Client: My target is a thioredoxin domain-containing protein from Hexamita inflata: MLSLLVSFQLVADLTQTLPKHMSKNKPLFVSYVTRWSLESRPLQDQFDILERQLGHSKIRIAKVLCDVNPEICMEHDVPYFPHIVLYQPGQLPKIYKGQMTAELMQEWLKTNLK

The starting binder is a nanobody: QVQLQESGGGLVQAGGSLKLSCTASGLIFSIYIMGWFRQIARKKREFVASISPGDGSTNYLDSVKGRFIISRDDAKNTLYLQMNSLKPEDTAVYYCAAARFDPSSSSGRITTYWGQGTQVTVSS

This is the structural model for those sequences.
């Protein structure tokens, strides 16, 4: 019998490590959320889809839990939840304000990644 | 109108101490997470220390642990930062911040207010 170990790549949780990843030369697409947000579950599902579709690319798909680490969210001027931001080396942060579907986020990323 | 006013900055020799204060008005101070952030020239603002409302739990940037002590006096609407064993790399503009999660409905909001900053300069 052949056992297939399937390792599912999850959306990276950078709640405690965001500053470390901000210093790398790799784009980050970050959702700032809370654990009690009614919108978090649908967004999590869409970010999971996005990670599967883009997990082999040069962009990291990540989340930050602002109820766990409010200080990092204050530092990054997060005003409400969910708040979704693209960070790229040498560029100003770009806020995603579109509909929260993996398809639309992926199209937006194709346009906004350099 | 919410106002946060920092004071106590200045020039100090390495190894010295300063105590920063932040007086708040226009908010119910006792329900806010209070914090200190600093901005070194040409760098992004970084977290220094925070203190929770209620139980007074504190968090610190690793590089200031053991040297800086955050405290709050809810009766005076005042936040403090005692800075000891100062190093030249602590040179920055220090900002007071007040934040709370809006407990209203679904996703909610985080409301953050910032002070105007006070300069701390540590000479070698």
């Amino acid at each position: 019998m052949l056992s297939l170990l399937v390792s599912f790549q999850l959306v990276a949780d950078l709640t405690q490590t965001l500053p470390k990843h901000m210093s790398k030369n790799k784009p980050l697409f970050v959702s700032y959320v809370t654990r009690w947000s009614l919108e978090s579950r649908p967004l999590q599902d869409q970010f999971d889809i996005l990670e599967r579709q883009l997990g082999h690319s040069k962009i990291r798909i990540a989340k930050v839990l602002c109820d766990v680490n409010p200080e990092i969210c204050m530092e990054h001027d997060v005003p409400y939840f969910p708040h979704i931001v693209l960070y790229q080396p040498g560029q100003l942060p770009k806020i995603y304000k579109g509909q929260m579907t993996a398809e639309l986020m992926q199209e937006w990323l194709k346009t906004n990644l350099k | 109108q919410v106002q946060l006013q920092e004071s106590g900055g200045g020039l100090v020799q390495a190894g010295g101490s300063l105590k920063l204060s932040c007086t708040a008005s226009g908010l119910i101070f006792s329900i806010y997470i209070m914090g200190w952030f600093r901005q070194i020239a040409r760098k992004k603002r970084e977290f220094v220390a925070s203190i929770s409302p209620g139980d007074g739990s504190t968090n610190y940037l690793d590089s200031v642990k053991g040297r800086f002590i955050i405290s709050r006096d809810d009766a005076k609407n005042t936040l403090y930062l005692q800075m000891n064993s100062l190093k030249p790399e602590d040179t920055a503009v220090y900002y007071c911040a007040a934040a709370r999660f809006d407990p209203s409905s679904s996703s909610g909001r985080i409301t953050t207010y910032w002070g105007q900053g006070t300069q701390v300069t540590v000479s070698s």

How does it sit on the target?

Consultant: Every structure and binding outcome here is computed, not measured. Numbering runs sequentially along each chain, without an antibody scheme.

In the binder's CDR3 loop, F101 nestles among target T34, W36, C66, D67, P70 and F81. Binder R109 lies against target Y80, while I110 touches target P79 and F81 and forms a backbone hydrogen bond with P79. Binder I33 and A99 meet target P70 and M74, respectively.

The framework contributes too: F37 and F47 cover target E71, M74 and E75, and R45 forms a salt bridge with target D77. From CDR2, S50 and N59 hydrogen-bond to target E71. Each mutant is compared with the parent, the best design so far.

Client: Should I expect R109I to leave binding intact, or change it?

Consultant: Expect a change for the worse. Arginine rests against target Y80, whereas the mutant has no reliable placement. A shorter, branched side chain may suit that spot poorly.

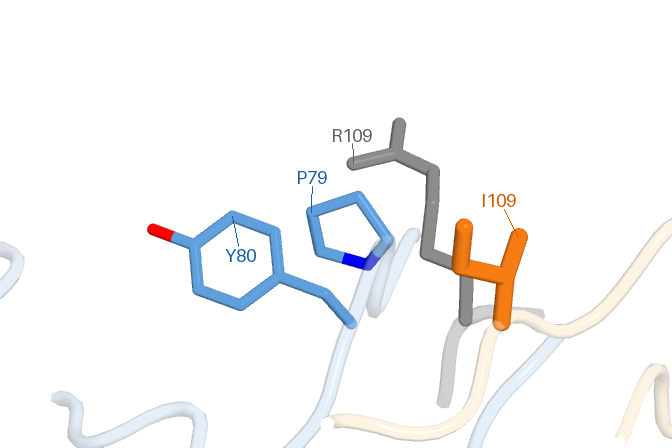
R109I beside target P79 and Y80, with the old side chain gray, the new one orange and target residues blue. Here and below, any dashes link polar atoms that lie close in one sampled model; a bond that most other predictions lack is treated as absent in the text.

Client: Is the F101A mutant predicted to bind worse?

Consultant: Yes, worse. Alanine removes the ring that reaches across target W36, P70, F81 and their neighbors. The mutant's position is uncertain, but lost hydrophobic packing is a plausible cause.

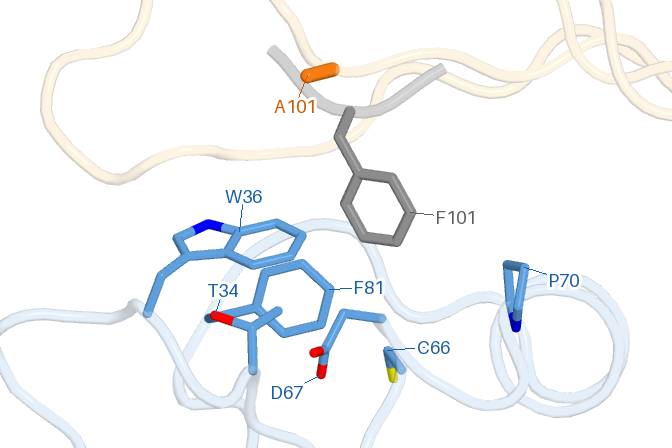
F101A laid onto the parent's pose, with target T34, W36, C66, D67, P70 and F81.

Client: Is F101I an upgrade over the parent?

Consultant: Yes, a predicted upgrade, and it becomes the parent. Isoleucine stays hydrophobic but keeps only target W36 and C66 as partners, so the contacts don't explain the gain.

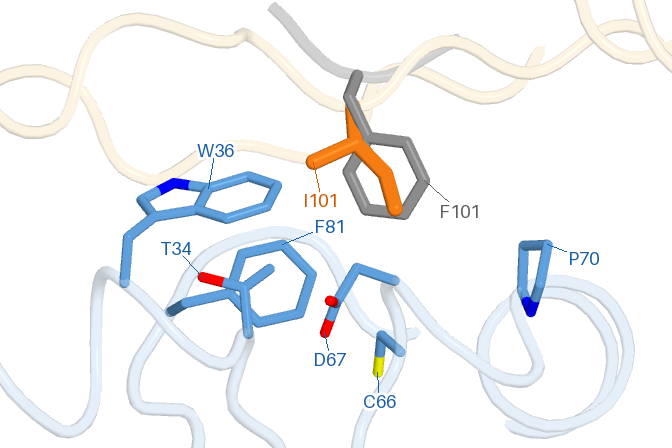
F101I among target T34, W36, C66, D67, P70 and F81.

Client: With P103R, would the binder hold on more firmly?

Consultant: Yes, more firmly in the prediction, and the mutation is kept. This CDR3 proline only grazes target W36, while arginine lies against it, although binder I101 loses target C66. Arginine's flat, charged tip often pairs well with aromatic rings, which may help here.

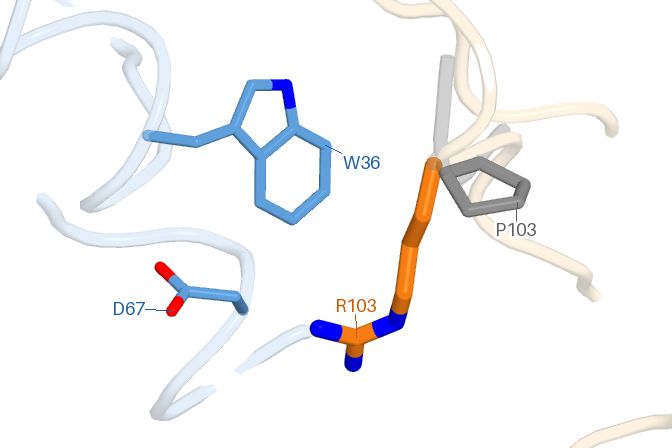
P103R beside target W36 and D67.

Client: Does A97W sacrifice binding strength?

Consultant: Yes, predicted strength falls sharply. Alanine, at the base of CDR3, just brushes target M74, and the mutant cannot be placed with confidence. There is probably no room for tryptophan.

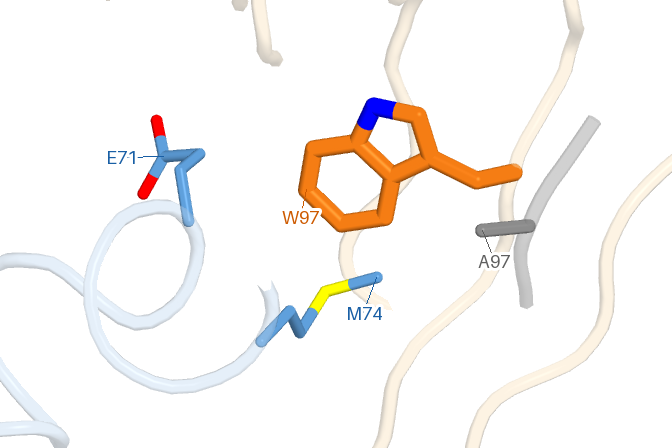
A97W near target E71 and M74.

Client: True or false: G108E makes this a weaker binder.

Consultant: False; predicted binding barely shifts, so the parent stays. Glutamate keeps this CDR3 position's backbone hydrogen bond with target F81, adds a hydrogen bond to target T34 and leans on T34, W36 and F81. Meanwhile, binder I101 trades target W36 for F81. The cost of partly burying a charge may offset the added contacts.

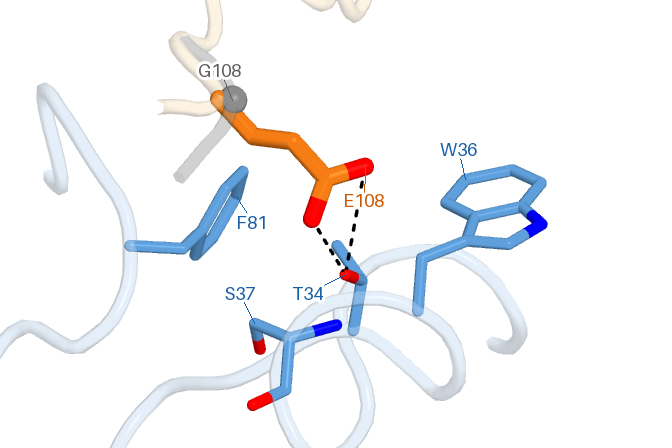
G108E with target T34, W36, S37 and F81.

Client: Should I expect I101Q to change binding?

Consultant: Yes, expect it to be much worse. Isoleucine touches target W36, while glutamine yields no dependable pose. A polar amide presumably suits this largely hydrophobic patch badly.

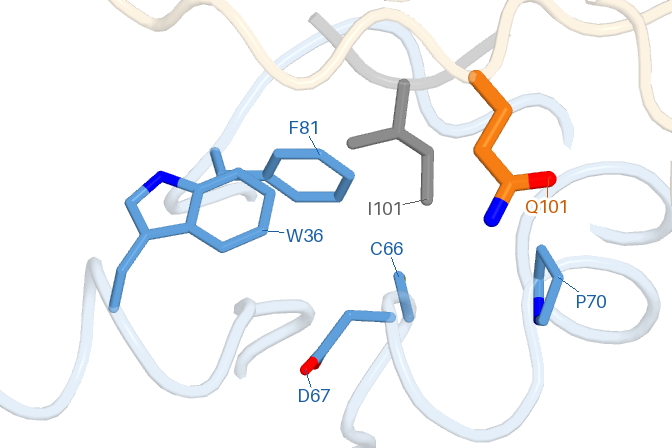
I101Q laid onto the parent's pose, with target W36, C66, D67, P70 and F81.

Client: Is the mutant with both G108T and T112W going to bind worse?

Consultant: Yes, far worse by prediction. In the parent's CDR3, G108 bonds to the backbone of target F81 and T112 rests on target M74. The mutant has no trustworthy placement. Added bulk could be responsible, but this pair alone cannot tell us which mutation matters.

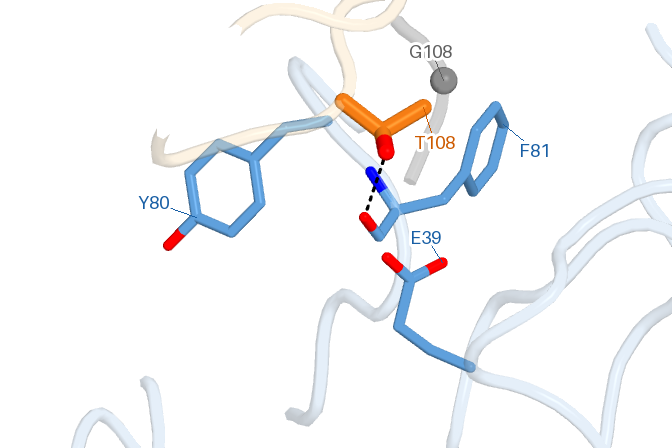
G108T near target E39, Y80 and F81.

Client: Is I110Y an upgrade for binding?

Consultant: No, it's a large predicted downgrade. Isoleucine fits against target V78, P79 and F81. Tyrosine keeps the backbone bond to P79, reaches target C73 and M74 and hydrogen-bonds to the backbone of target P70. However, binder F47 loses its backbone hydrogen bond to target E75, suggesting that the ring nudges the framework out of place.

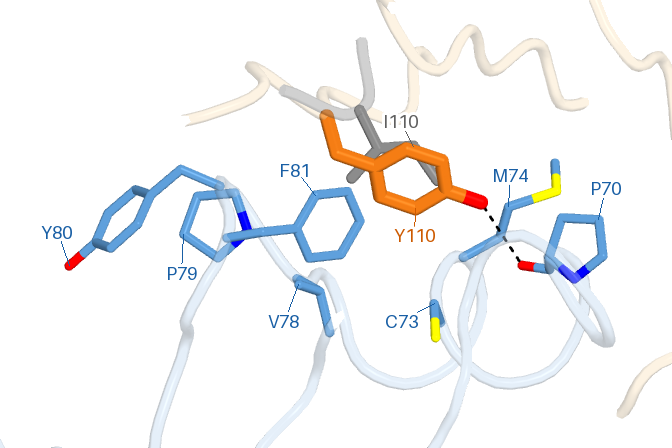
I110Y among target P70, C73, M74, V78, P79 and F81.

Client: Would S50Y give a firmer hold?

Consultant: No, the modelled hold is less firm. Tyrosine presses against target P70 and E71, and binder F37 gains contact with E71, but serine's hydrogen bond to that glutamate disappears. The bond seems worth more than the extra packing.

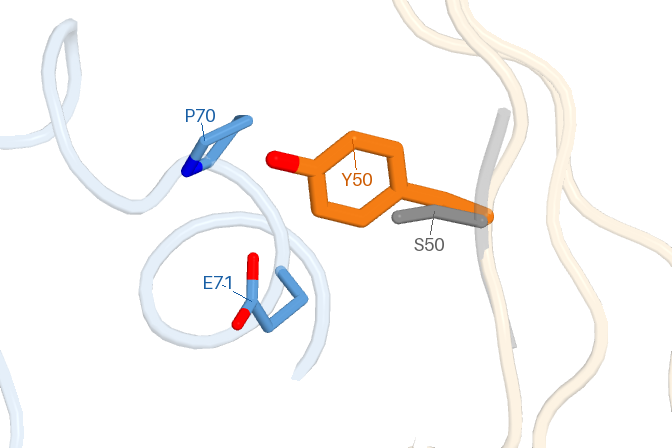
S50Y beside target P70 and E71.

Client: Does R109P sacrifice binding strength?

Consultant: Yes, the predicted loss is large. In this parent, arginine only skims target P79, Y80 and F81, and proline still skims the first two. Elsewhere, binder G108 and F47 lose their hydrogen bonds to target F81 and E75, and binder I110 leaves target V78. Proline probably distorts the loop, outweighing binder I101's new contacts with target C66 and F81.

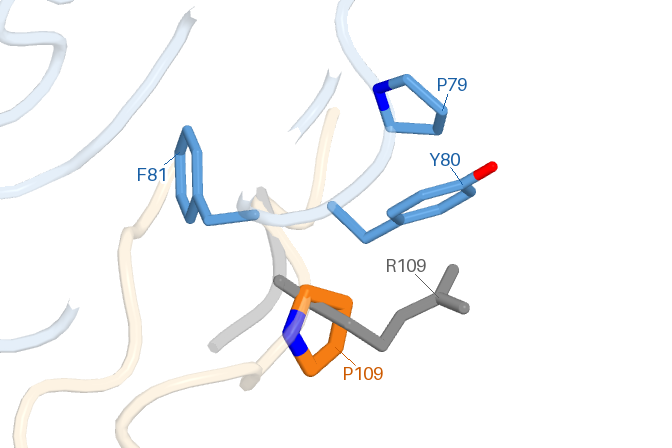
R109P beside target P79, Y80 and F81.

Client: True or false: I110L weakens the binder.

Consultant: False, it is predicted to bind more strongly and becomes the parent. Leucine retains target V78, F81 and the backbone bond with P79, while exchanging packing against P79 for target C73 and M74. Branching farther from the backbone may fit this hydrophobic hollow better.

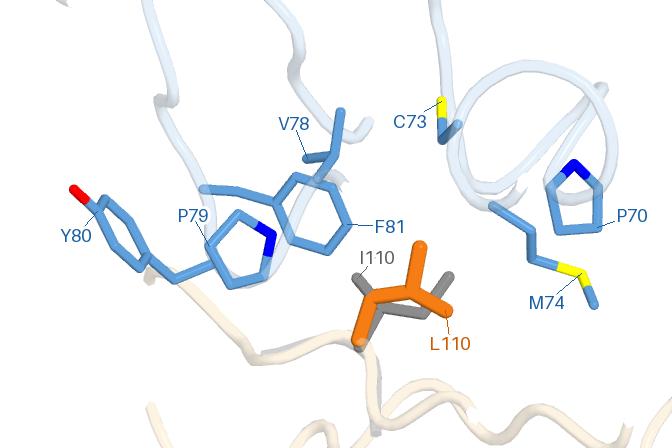
I110L among target C73, M74, V78, P79 and F81.

Client: Should I expect L110W to leave binding intact?

Consultant: No, expect a steep decline. Tryptophan reaches target P70 but loses target V78 and the backbone bond with P79. Binder G108 also loses its bond with target F81. The bulky ring appears to pry the backbones apart.

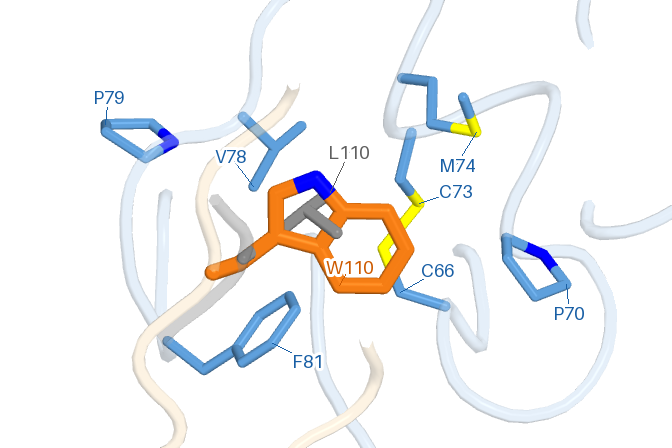
L110W among target P70, C73, M74, V78, P79 and F81.

Client: Is T112W on its own going to bind worse?

Consultant: Yes, computed binding is far worse. Threonine sits against target M74, and with tryptophan no convincing pose emerges, perhaps through crowding. This mutation could account for the earlier double mutant's decline, though G108T alone remains untested.

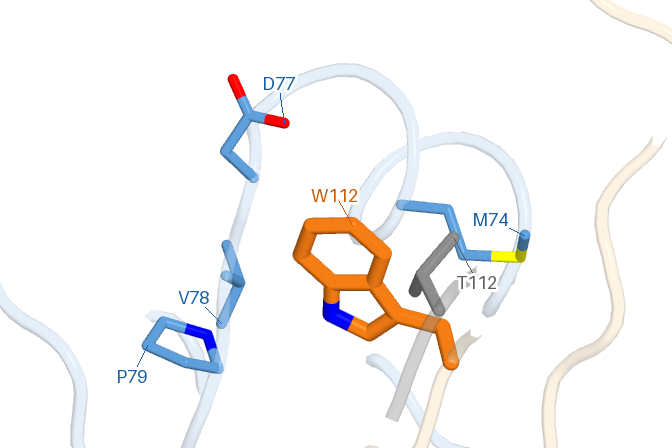
T112W near target M74, D77, V78 and P79.

Client: Are N59Q and L110I together an upgrade?

Consultant: No, they're a predicted downgrade. In CDR2, both asparagine and glutamine now make only glancing contact with target E71. Isoleucine returns to target P79 and gives up C73 and M74. Undoing the leucine gain is the likely cause, though N59Q may contribute.

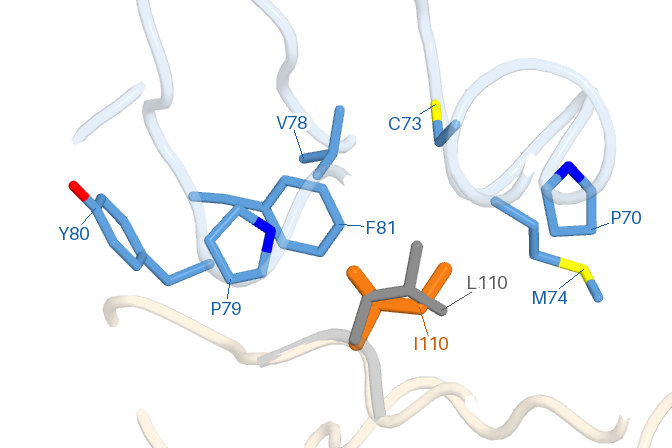
L110I among target C73, M74, V78, P79 and F81.

Client: With G56S and I101F, would the binder hold on more firmly?

Consultant: Yes, the predicted hold is firmer, and both carry forward. Position 56 in CDR2 has no consistent target contact before or after. Phenylalanine keeps isoleucine's current partners, target W36 and D67, and adds C66, P70 and F81. Binder S106 and S107 gain hydrogen bonds to target E39 and S37, respectively, while binder L110 loses target M74 and V78.

Isoleucine beat phenylalanine earlier, so the preference may depend on the surrounding loop, or G56S may help indirectly. Neither mutation can take sole credit.

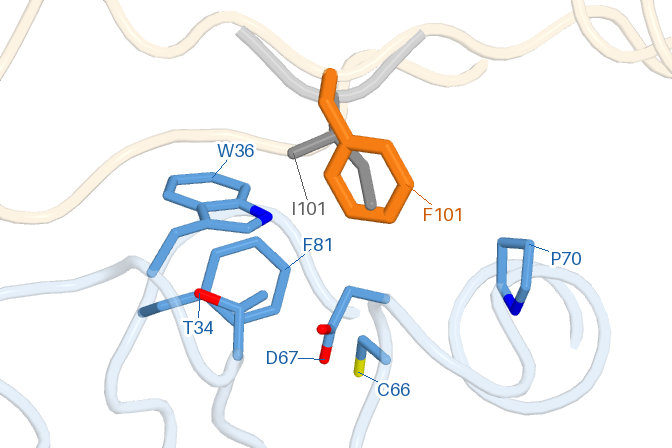
I101F among target T34, W36, C66, D67, P70 and F81.

Client: Does S106P sacrifice binding strength?

Consultant: No, predicted strength is about the same, and the parent stays. Proline keeps this CDR3 position's backbone bond with target L38 but drops the hydrogen bonds to target S37 and E39. Those may be worth little, or a stiffer loop may compensate.

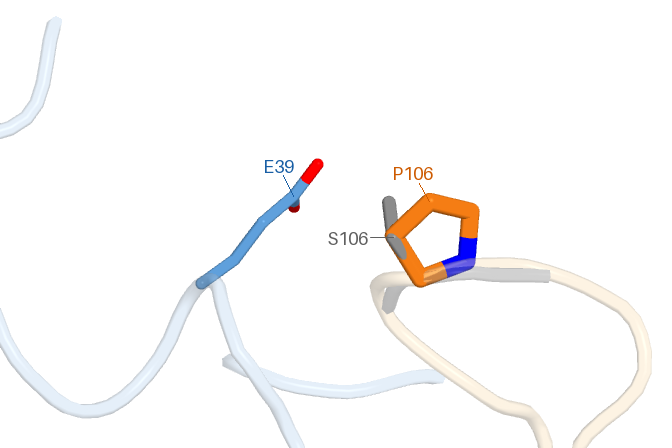
S106P beside target E39.

Client: True or false: F101Y makes this a weaker binder.

Consultant: True, it is predicted to be weaker. Tyrosine keeps target W36, P70 and F81 and hydrogen-bonds to the backbone of target C66, but no longer packs against C66 or D67. Accommodating the hydroxyl may cost more than its bond returns.

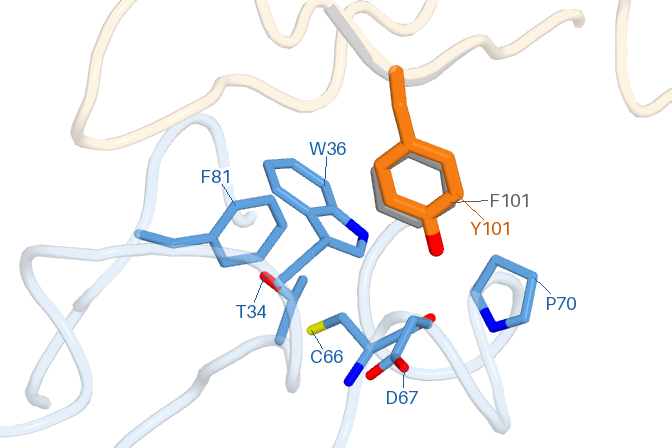
F101Y among target T34, W36, C66, D67, P70 and F81.

Client: Should I expect N59D with L110G to leave binding intact, or change it?

Consultant: Expect a large change for the worse. The mutant has no reliable pose. Glycine removes the side chain lying against target C73 and F81, while aspartate puts a negative charge where asparagine grazes target E71. Either could hurt, and their effects aren't separated.

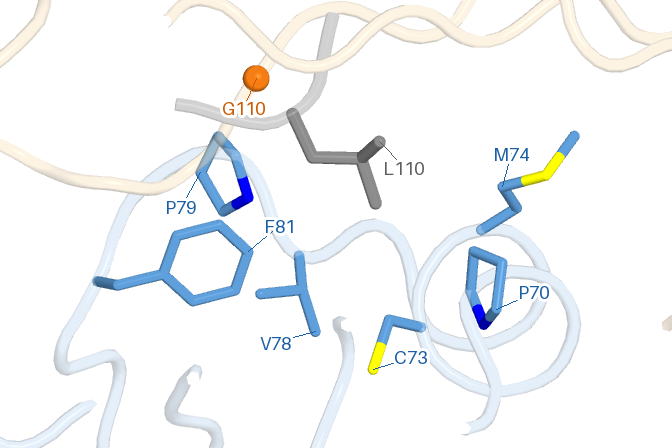
L110G laid onto the parent's pose, with target P70, C73, M74, V78, P79 and F81.

Client: Which design comes out best overall?

Consultant: The one carrying G56S, P103R and I110L, with position 101 back at phenylalanine. It is predicted to bind far better than the start, with a confidently modelled interface: QVQLQESGGGLVQAGGSLKLSCTASGLIFSIYIMGWFRQIARKKREFVASISPGDSSTNYLDSVKGRFIISRDDAKNTLYLQMNSLKPEDTAVYYCAAARFDRSSSSGRLTTYWGQGTQVTVSS

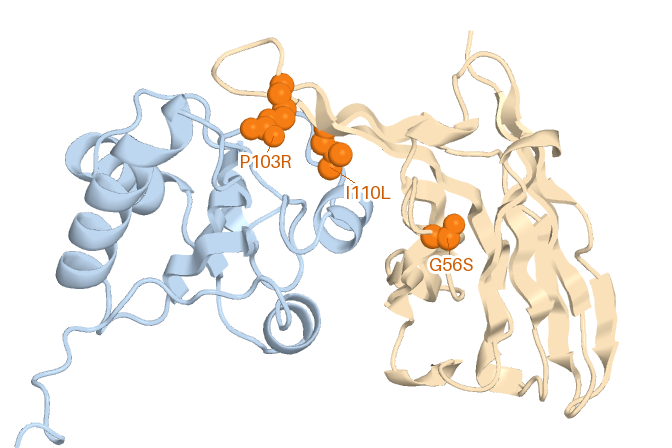
The final complex, with the target pale blue, the binder pale orange and side chains that differ from the start as orange spheres.

Client: So what does this target want from a binder?

Consultant: The predictions favor two well-fitted hydrophobic anchors in CDR3. Position 101 takes phenylalanine or isoleucine, possibly depending on context, against the patch around target W36. Position 110 does best with leucine, beside target C73 and F81. Arginine at 103 adds contact with target W36.

They also favor preserving the backbone bonds from binder 108 and 110 to target F81 and P79. Binder S50 supplies a small hydrogen-bond donor for target E71, and compact A97 and T112 suit the space near target M74. Framework F37, F47 and R45 keep their contacts from start to final design, though no mutant tests them.

The predictions argue against tryptophan at binder 97, 110 or 112, tyrosine at 50 or 110, isoleucine or proline at 109, and alanine or polar groups at 101. Extra contacts alone are a poor guide: the favored side chains fill the available space while leaving the backbone pairing undisturbed.